Mutating a minibinder against mycothiol acetyltransferase

The target was a bacterial mycothiol acetyltransferase, with this sequence: MLIRPAGTGDELGVATVHVRSWQAAYRGLLPDAYLDGLRPEDRAAGYNFGTSDPERIRPIVAVDGDTVRGFAAFGPSRDNTDGTDGELYAIYVHPGHWGGGYGRALITEARRLLAQRYQQAILWVLVGNDQARRFYLADGWADEGTRRTDEMFGVTVDETRFRRTLR

The binder started as: MPTPAERQLRRVLRARAEAILAFAGSDIDESRFRRDGYIVDHSYDPARRVFRFSVYPGDPDGIDPDLEGREDFEVPLAEVEAIYAEVRR

Predicted structure:
């Protein structure tokens, strides 16, 4: 297993992990028709990991040989107007490889990279996603109790904000 | 001239004034809404009686966000009330 920045050629691999993770993790939380209609190729078309912009924080990928098994995306907090917090935007591992240490390796590296710029980071956890909640609690994140409604894809879901000190 | 994010905020305010007003009376801290390729986040400050909006081009996957198009706005409660009264006519 190698953890590295995403680059040109990783777009379909990342999109495949994303789509398969959503189809597995959000069954019963998002509409079946939406989940079943997801295609990796459609997602990959919107990605651009080949940028040479040195100011841009790229997602990281966990790879086995040529195959992307997981990814994490992170950067400045989207909710934060004073620029002091980081955010873990997404972390997913292909469902066929859950329990293989990929998630722990990804979040460890994501926290290390975020710590270069931020003292703390946030993330949002879907209410009802007990697996994700346990994963983040085990990694030292704490439920802040802050609540958000998120209207997506024909449904409204509830989320809670988690926070972690990085430095 | 209004920016794309400002035009989007205006569309959201007209379309959702009632829901935004109901949010101000709730115990929910933040609301996220997605429309026309934008994400629109808001919260409410009851002491100042203002909504705070962040409007930015959508990244539904959260994989590769580009926040250069993000704009932040404050909109008084009274302005949302006026929009709601207007659209209800």
């Amino acid at each position: 297993m190698l953890i590295r920045p995403a680059g040109t050629g990783d777009e379909l691999g990342v999109a495949t992990v994303h789509v398969r993770s959503w189809q597995a993790a959000y069954r019963g939380l998002l509409p079946d028709a939406y989940l079943d209609g997801l295609r990796p190729e459609d997602r990959a078309a919107g990605y651009n990991f080949g940028t040479s912009d040195p100011e841009r924080i790229r997602p990281i990928v966990a790879v086995d040989g040529d195959t992307v098994r997981g990814f994490a995306a992170f950067g400045p907090s989207r909710d934060n107007t004073d620029g002091t917090d980081g955010e873990l935007y997404a972390i997913y591992v292909h469902p066929g490889h859950w329990g293989g240490g990929y998630g722990r390796a990804l979040i460890t590296e994501a926290r290390r990279l975020l710590a270069q710029r931020y003292q703390q980071a946030i993330l949002w956890v879907l209410v009802g996603n007990d697996q994700a909640r346990r994963f983040y609690l085990a990694d030292g994140w704490a439920d802040e109790g802050t609540r958000r409604t998120d209207e997506m894809f024909g449904v409204t879901v509830d989320e809670t904000r988690f926070r972690r000190t990085l430095r | 001239m209004p920016t794309p994010a400002e035009r989007q905020l205006r569309r959201v305010l007209r379309a959702r004034a009632e829901a935004i007003l109901a949010f101000a009376g709730s115990d929910i801290d933040e609301s996220r809404f997605r429309r026309d390729g934008y994400i629109v986040d808001h919260s409410y400050d009851p002491a100042r009686r203002v909504f705070r909006f962040s409007v930015y081009p959508g990244d539904p996957d959260g994989i590769d966000p580009d926040l250069e198009g993000r704009e932040d706005f404050e909109v008084p409660l009274a302005e949302v009330e006026a929009i709601y009264a207007e659209v209800r006519r």

All structures and binding effects here are model predictions, and experiments might show something different.

The first variant combined R34W and I63F and was predicted to weaken binding greatly. In the starting design, strand residue Arg34 formed a salt bridge with the target's Asp150 and lay against Met152, while the binder's loop residue Ile63 touched target Tyr47 and Phe71. Tryptophan removed the charge and phenylalanine added bulk, but the variant could not be placed reliably, so the cause was unclear.

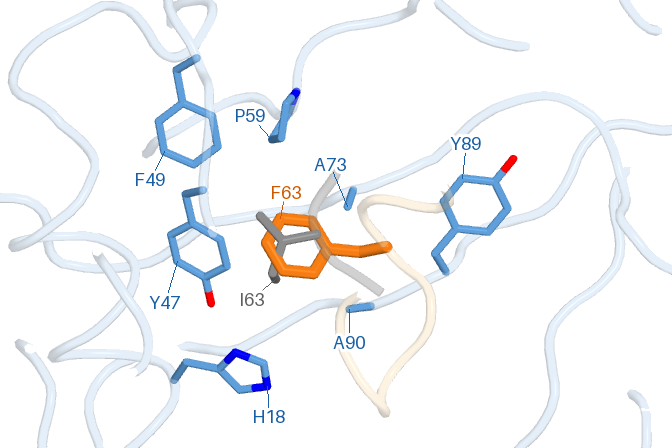
I63F near target His18, Tyr47 and Tyr89, with the old side chain gray, the new one orange and target residues blue. Only one of the repeated predictions is pictured each time, with dashes for its possible hydrogen bonds; only those that persist from model to model count as bonds in the text.

With E30D and R70H, the modelled interface deteriorated sharply. The binder's Glu30 lay on a strand paired with the target's backbone at Arg147 and Thr149. The shorter aspartate kept that pairing but lost contact with target Trp124 and a salt bridge to Arg161. In a binder loop, His70 lost the hydrogen bond that Arg70 had made to the backbone of target Arg78. Either mutation could have been responsible.

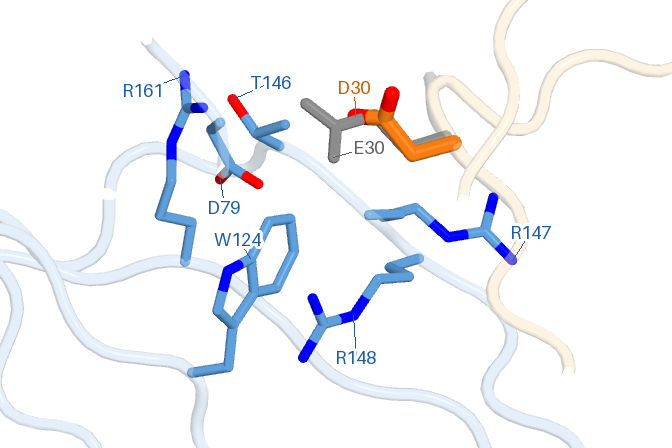
E30D with target Asp79, Trp124, Arg148 and Arg161.

Y56Q together with I63F was expected to give a much weaker binder. Tyr56, on the binder's third strand, had rested against target Arg78, and glutamine offers no ring for an arginine to lie on. No dependable binding pose emerged. Having now appeared in two such variants, Phe63 fell under suspicion.

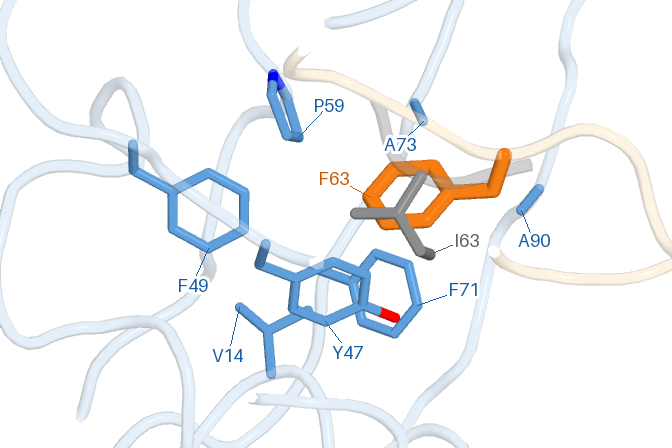
I63F among target Tyr47, Phe49, Phe71 and Ala73.

Pairing R32E with I63F was also predicted to weaken binding severely. The binder's Arg32 continued the strand pairing with target Thr149 and Glu151, and its side chain touched Arg148 and Asp150. Nearby target Arg78 and Arg148 might have favored a negative charge, though Asp150 would oppose one. The pose was again uncertain, and the presence of Phe63 prevented a separate verdict on the charge reversal.

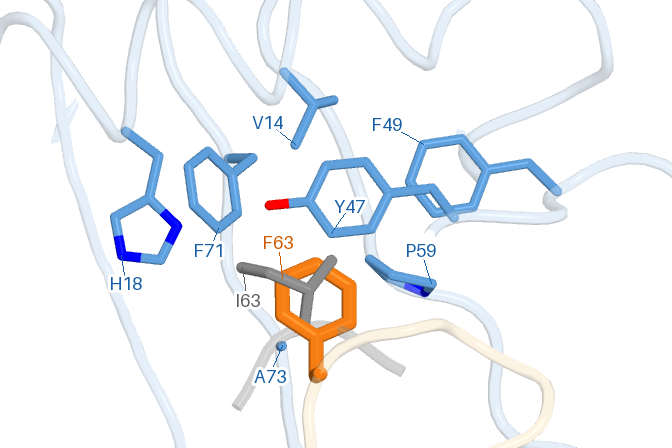
I63F beside target Val14, His18, Pro59 and Phe71.

E30N and D61E left predicted binding about the same, and the starting sequence remained the working design. The binder's Asn30 kept the backbone pairing while giving up target Trp124 and Arg161, so those contacts appeared dispensable. Unlike aspartate, it also removed the negative charge near target Asp79, which may have compensated. In the binder's loop, Glu61 preserved Asp61's salt bridge to target Arg43 and contact with His18, but dropped a hydrogen bond to Tyr47.

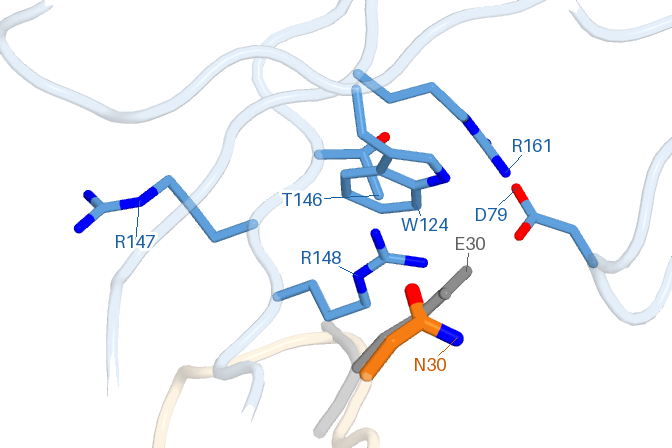
E30N with target Asp79, Trp124 and Arg161.

The modelled interface deteriorated badly with D61A and P65A, and no trustworthy pose was found. Alanine at binder position 61 could not form the salt bridge to target Arg43. Pro65 had leaned on target Tyr89, and proline also restricts a loop's backbone. The pair plausibly cost the loop both an anchor and some rigidity.

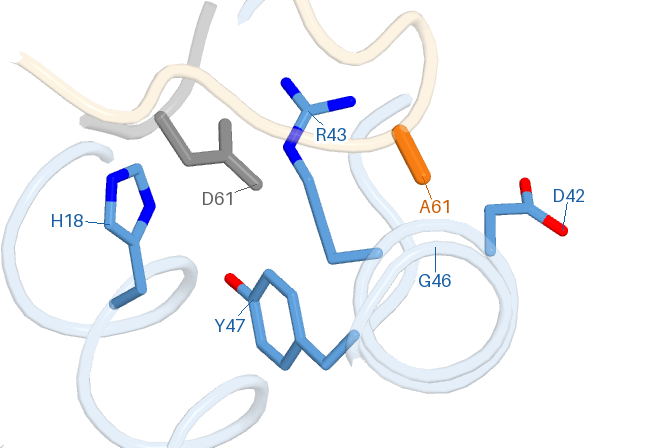
D61A laid onto the earlier design's pose, near target His18, Arg43 and Tyr47.

A variant carrying A15E and H42P was expected to be a weaker binder. Neither position, in the binder's first helix and second strand respectively, touched the target consistently before or after. Small shifts elsewhere, including a new hydrogen bond from binder Arg34 to the backbone of target Glu151, did not explain the decline. Proline lacks a backbone amide hydrogen and may have disturbed the binder's own sheet.

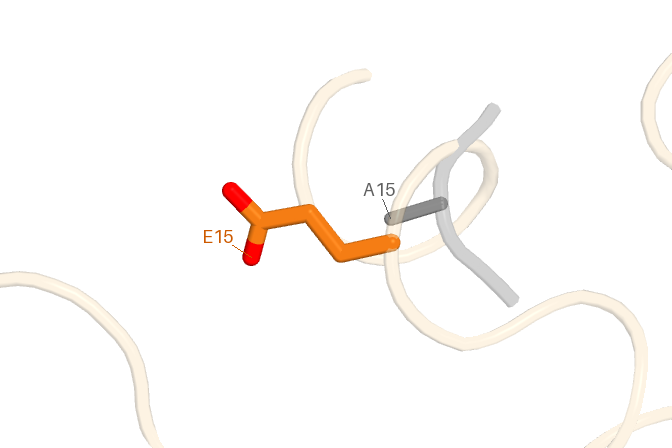
A15E, with no target residue close enough to be drawn.

S31T with I63L was predicted to weaken binding. On the binder's strand, Thr31 retained the serine's hydrogen bond to target Thr149. The binder's Leu63 still met target Tyr47 and Phe71 and also reached Ala73. The contacts offered no clear reason for the result, and showed that touching more residues need not mean a better fit.

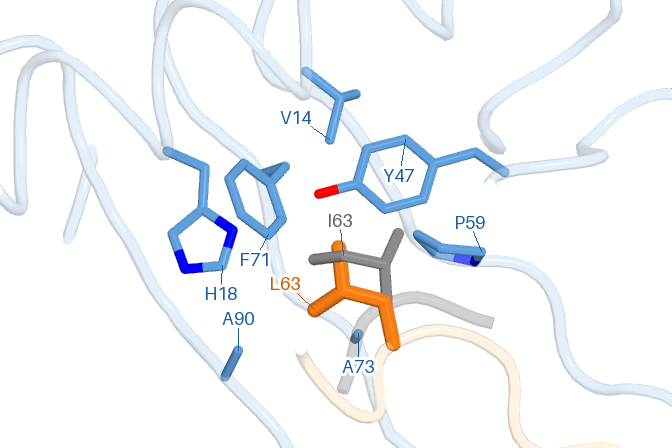
I63L with target Tyr47, Phe71 and Ala73.

E30G and D64Y made little difference to the modelled interface overall and were not retained. The binder's Gly30 kept only the backbone pairing, and nearby Ile28 lost touch with target Thr149. The binder's loop residue Asp64 had made a salt bridge and a hydrogen bond with target Arg56, whereas Tyr64 lay against target Phe49 and Pro59. A gain at one position may have masked a loss at the other.

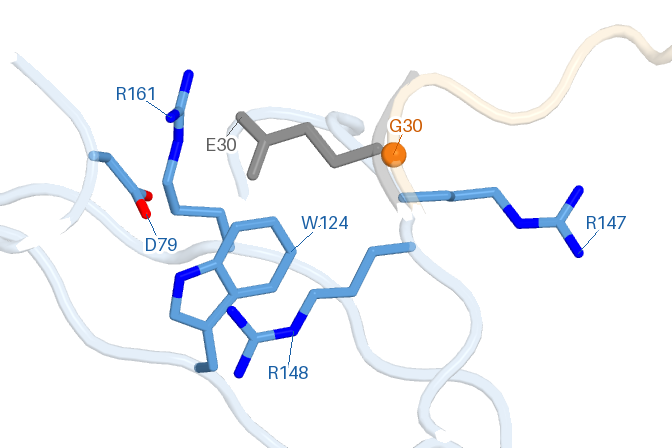
E30G near target Trp124, Arg148 and Arg161.

Predicted binding became far weaker with D29E and G62I. Just ahead of the binder's paired strand, Glu29 kept the backbone pairing with target Arg147 but lost the aspartate's additional hydrogen bond to that backbone. The binder's Gly62 had only grazed target Arg78 and Tyr89, and Ile62 found no lasting contact, while neighboring Asp61 lost its bond to target Tyr47. Glycine allows backbone angles that isoleucine cannot easily adopt, so the loop may have been strained.

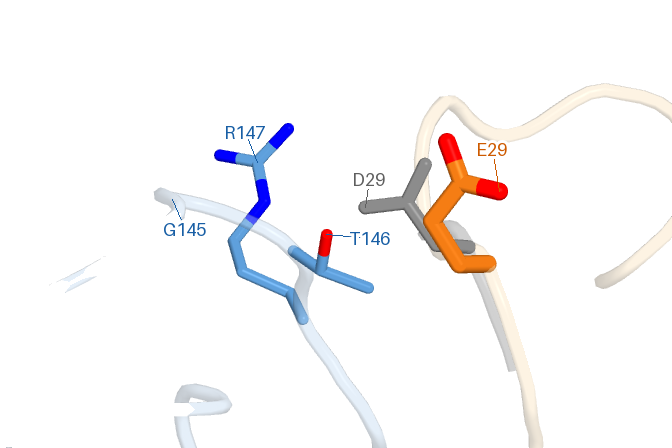
D29E beside target Gly145, Thr146 and Arg147.

R32K and L67Q produced what was expected to be a far weaker binder, with no reliable placement on the target. Lysine kept the charge at binder position 32 but lacked the flat guanidinium group that might have suited target Arg148 and Asp150. Glutamine made binder loop position 67 polar where leucine had rested on target Arg78. The two effects could not be separated.

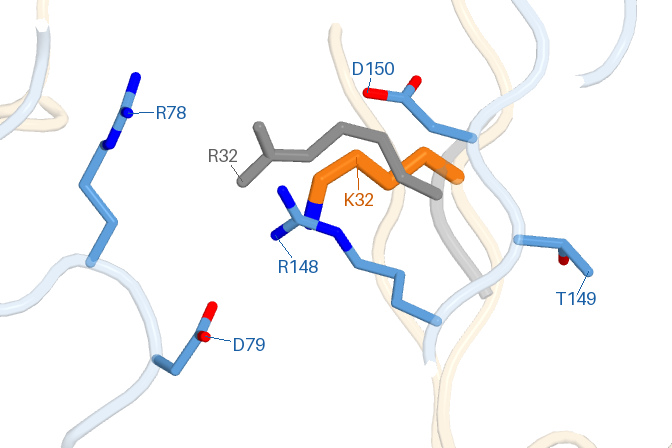
R32K laid onto the earlier design's pose, with target Arg78, Arg148 and Asp150.

The modelled interface deteriorated with D29Q and L67Y. The binder's Gln29 preserved the aspartate's contacts. Its Tyr67 touched target Pro76, Arg78 and Tyr89 and hydrogen-bonded to the latter two, but binder Arg70 lost its bond to the Arg78 backbone. The larger ring may have gained its contacts at the expense of the surrounding loop.

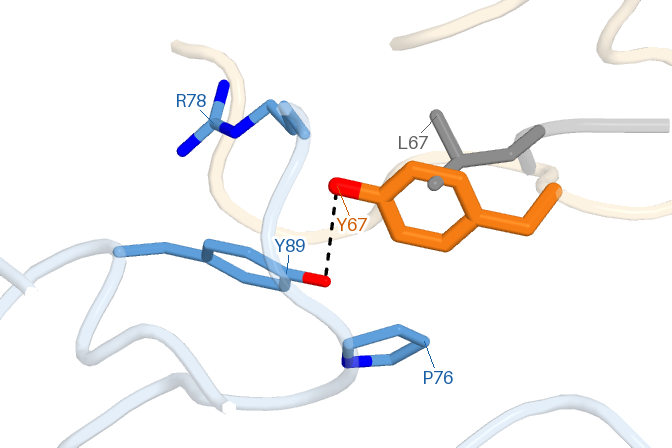
L67Y with target Pro76, Arg78 and Tyr89.

E30I combined with G69K was predicted to strengthen binding, and this variant became the working design. The binder's Ile30 kept the backbone pairing and, unlike aspartate, asparagine or glycine, stayed against target Trp124 as well as Arg148. It gave up the Arg161 salt bridge but removed the like-charge encounter with target Asp79, and binder Ser31 lost its bond to target Thr149. A branched, hydrophobic residue suits both a strand and a tryptophan neighbor, making Ile30 the likelier contributor. Binder loop position 69 had no persistent contact as glycine or lysine, though an indirect effect remained possible.

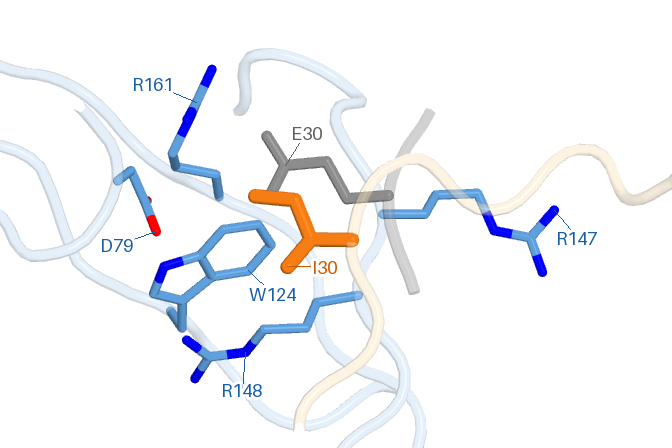
E30I with target Asp79, Trp124, Arg148 and Arg161.

Adding R35L and D64F improved the modelled interface further, and both were carried into the working design. Binder strand position 35 stayed clear of the target. The binder's Phe64 gave up the aspartate's polar bonds to target Arg56 and Asn48 and settled among Tyr47, Phe49, Pro59, Phe71 and Ala73, while binder Ile63 shifted from target Tyr47 toward His18. Covering this hydrophobic patch probably drove the gain, although Phe64 was not tested alone. The earlier tyrosine, in a different background, had reached only part of the patch.

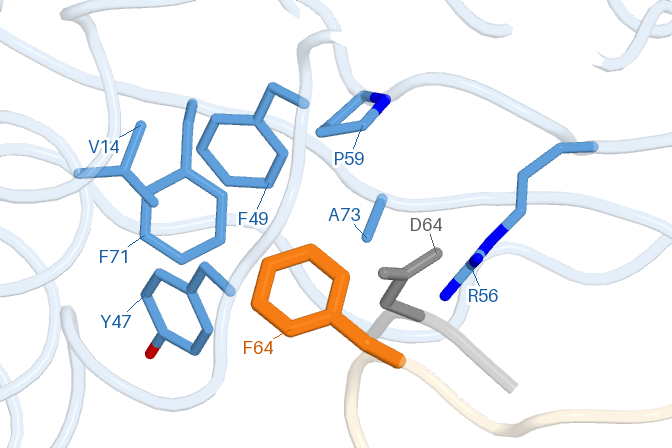
D64F among target Tyr47, Phe49, Pro59, Phe71 and Ala73.

Against this working design, I63S with D66N was expected to be a weaker binder. The binder's Ile63 had nestled against target His18, Phe71 and Ala90, whereas serine offered only a hydrogen bond to His18. In the same loop, Asn66 brushed target Glu55, where Asp66 had made no regular contact. Lost hydrophobic contact was a plausible cause, but Asn66 could also have contributed.

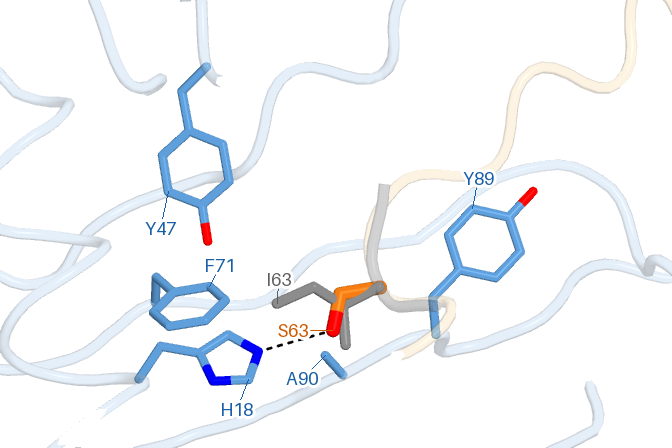
I63S with target His18, Phe71 and Ala90.

R16K and D29A had no clear effect on predicted binding and were not kept. In the binder's helix, Lys16 maintained the arginine's salt bridge to target Glu151. The binder's Ala29 lost contact with target Thr146 and the additional hydrogen bond to Arg147, but retained the backbone pairing, and contacts elsewhere were both gained and lost. The side chain at position 29 therefore seemed to matter little, pointing to G62I as the likelier problem in the D29E variant.

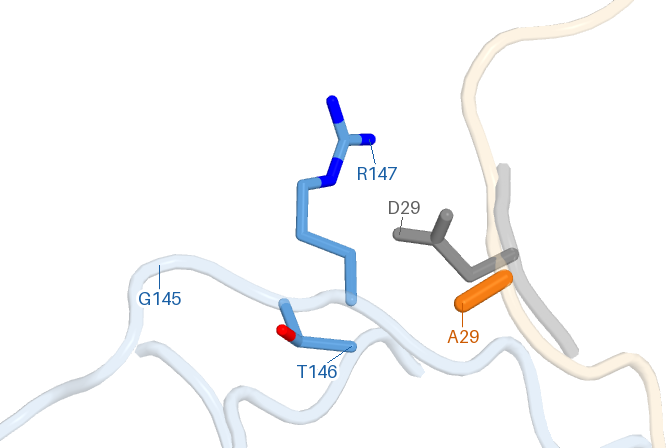
D29A beside target Gly145, Thr146 and Arg147.

M1P and D66N were predicted to weaken binding. Neither the binder's first residue nor its loop position 66 held a contact with the target before or after. Binder Pro60 lost touch with target Phe153, but the contacts otherwise left the result unexplained. Since D66N appeared in both weaker variants, the earlier decline could not be assigned to I63S alone.

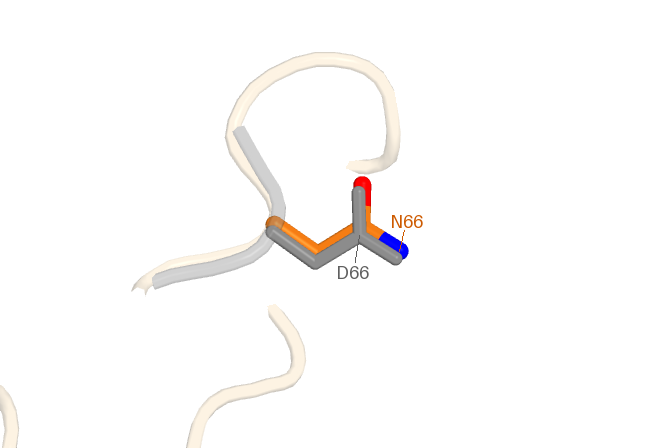
D66N, with no target residue near enough to be drawn.

The best design overall carried E30I, R35L, D64F and G69K. It was expected to be a much stronger binder than the starting design, and its interface was modelled with confidence. Its sequence was: MPTPAERQLRRVLRARAEAILAFAGSDIDISRFRLDGYIVDHSYDPARRVFRFSVYPGDPDGIFPDLEKREDFEVPLAEVEAIYAEVRR

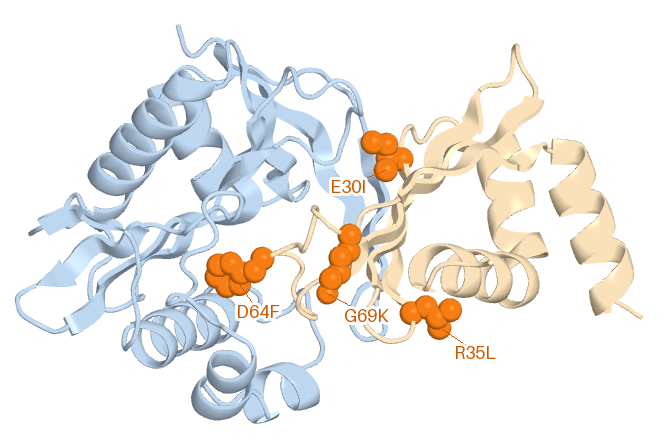
The final complex, with the target pale blue, the binder pale orange and side chains that differ from the start as orange spheres.

For this target, the predictions favor a binder that pairs its backbone at positions 29, 30 and 32 with target Arg147, Thr149 and Glu151. Along that stretch, they favor a branched hydrophobic residue at 30 against target Trp124, while 29 can be as small as alanine. The best design also kept binder Arg32 and Arg34 beside target Asp150, and either arginine or lysine at 16 could pair with target Glu151.

In the binder's long loop, the predictions favor an acidic residue at 61 for target Arg43, glycine at 62, isoleucine at 63 against target His18, Phe71 and Ala90, and phenylalanine at 64 in the patch around target Tyr47 and Phe49. Binder Tyr56, Pro65, Leu67 and Arg70 surround target Arg78 and seem worth preserving. Phenylalanine at 63 is the clearest thing to avoid, followed by a bulky residue at 62, asparagine at 66 and proline within a strand. Because every mutation was tested with a partner, these preferences remain inferences.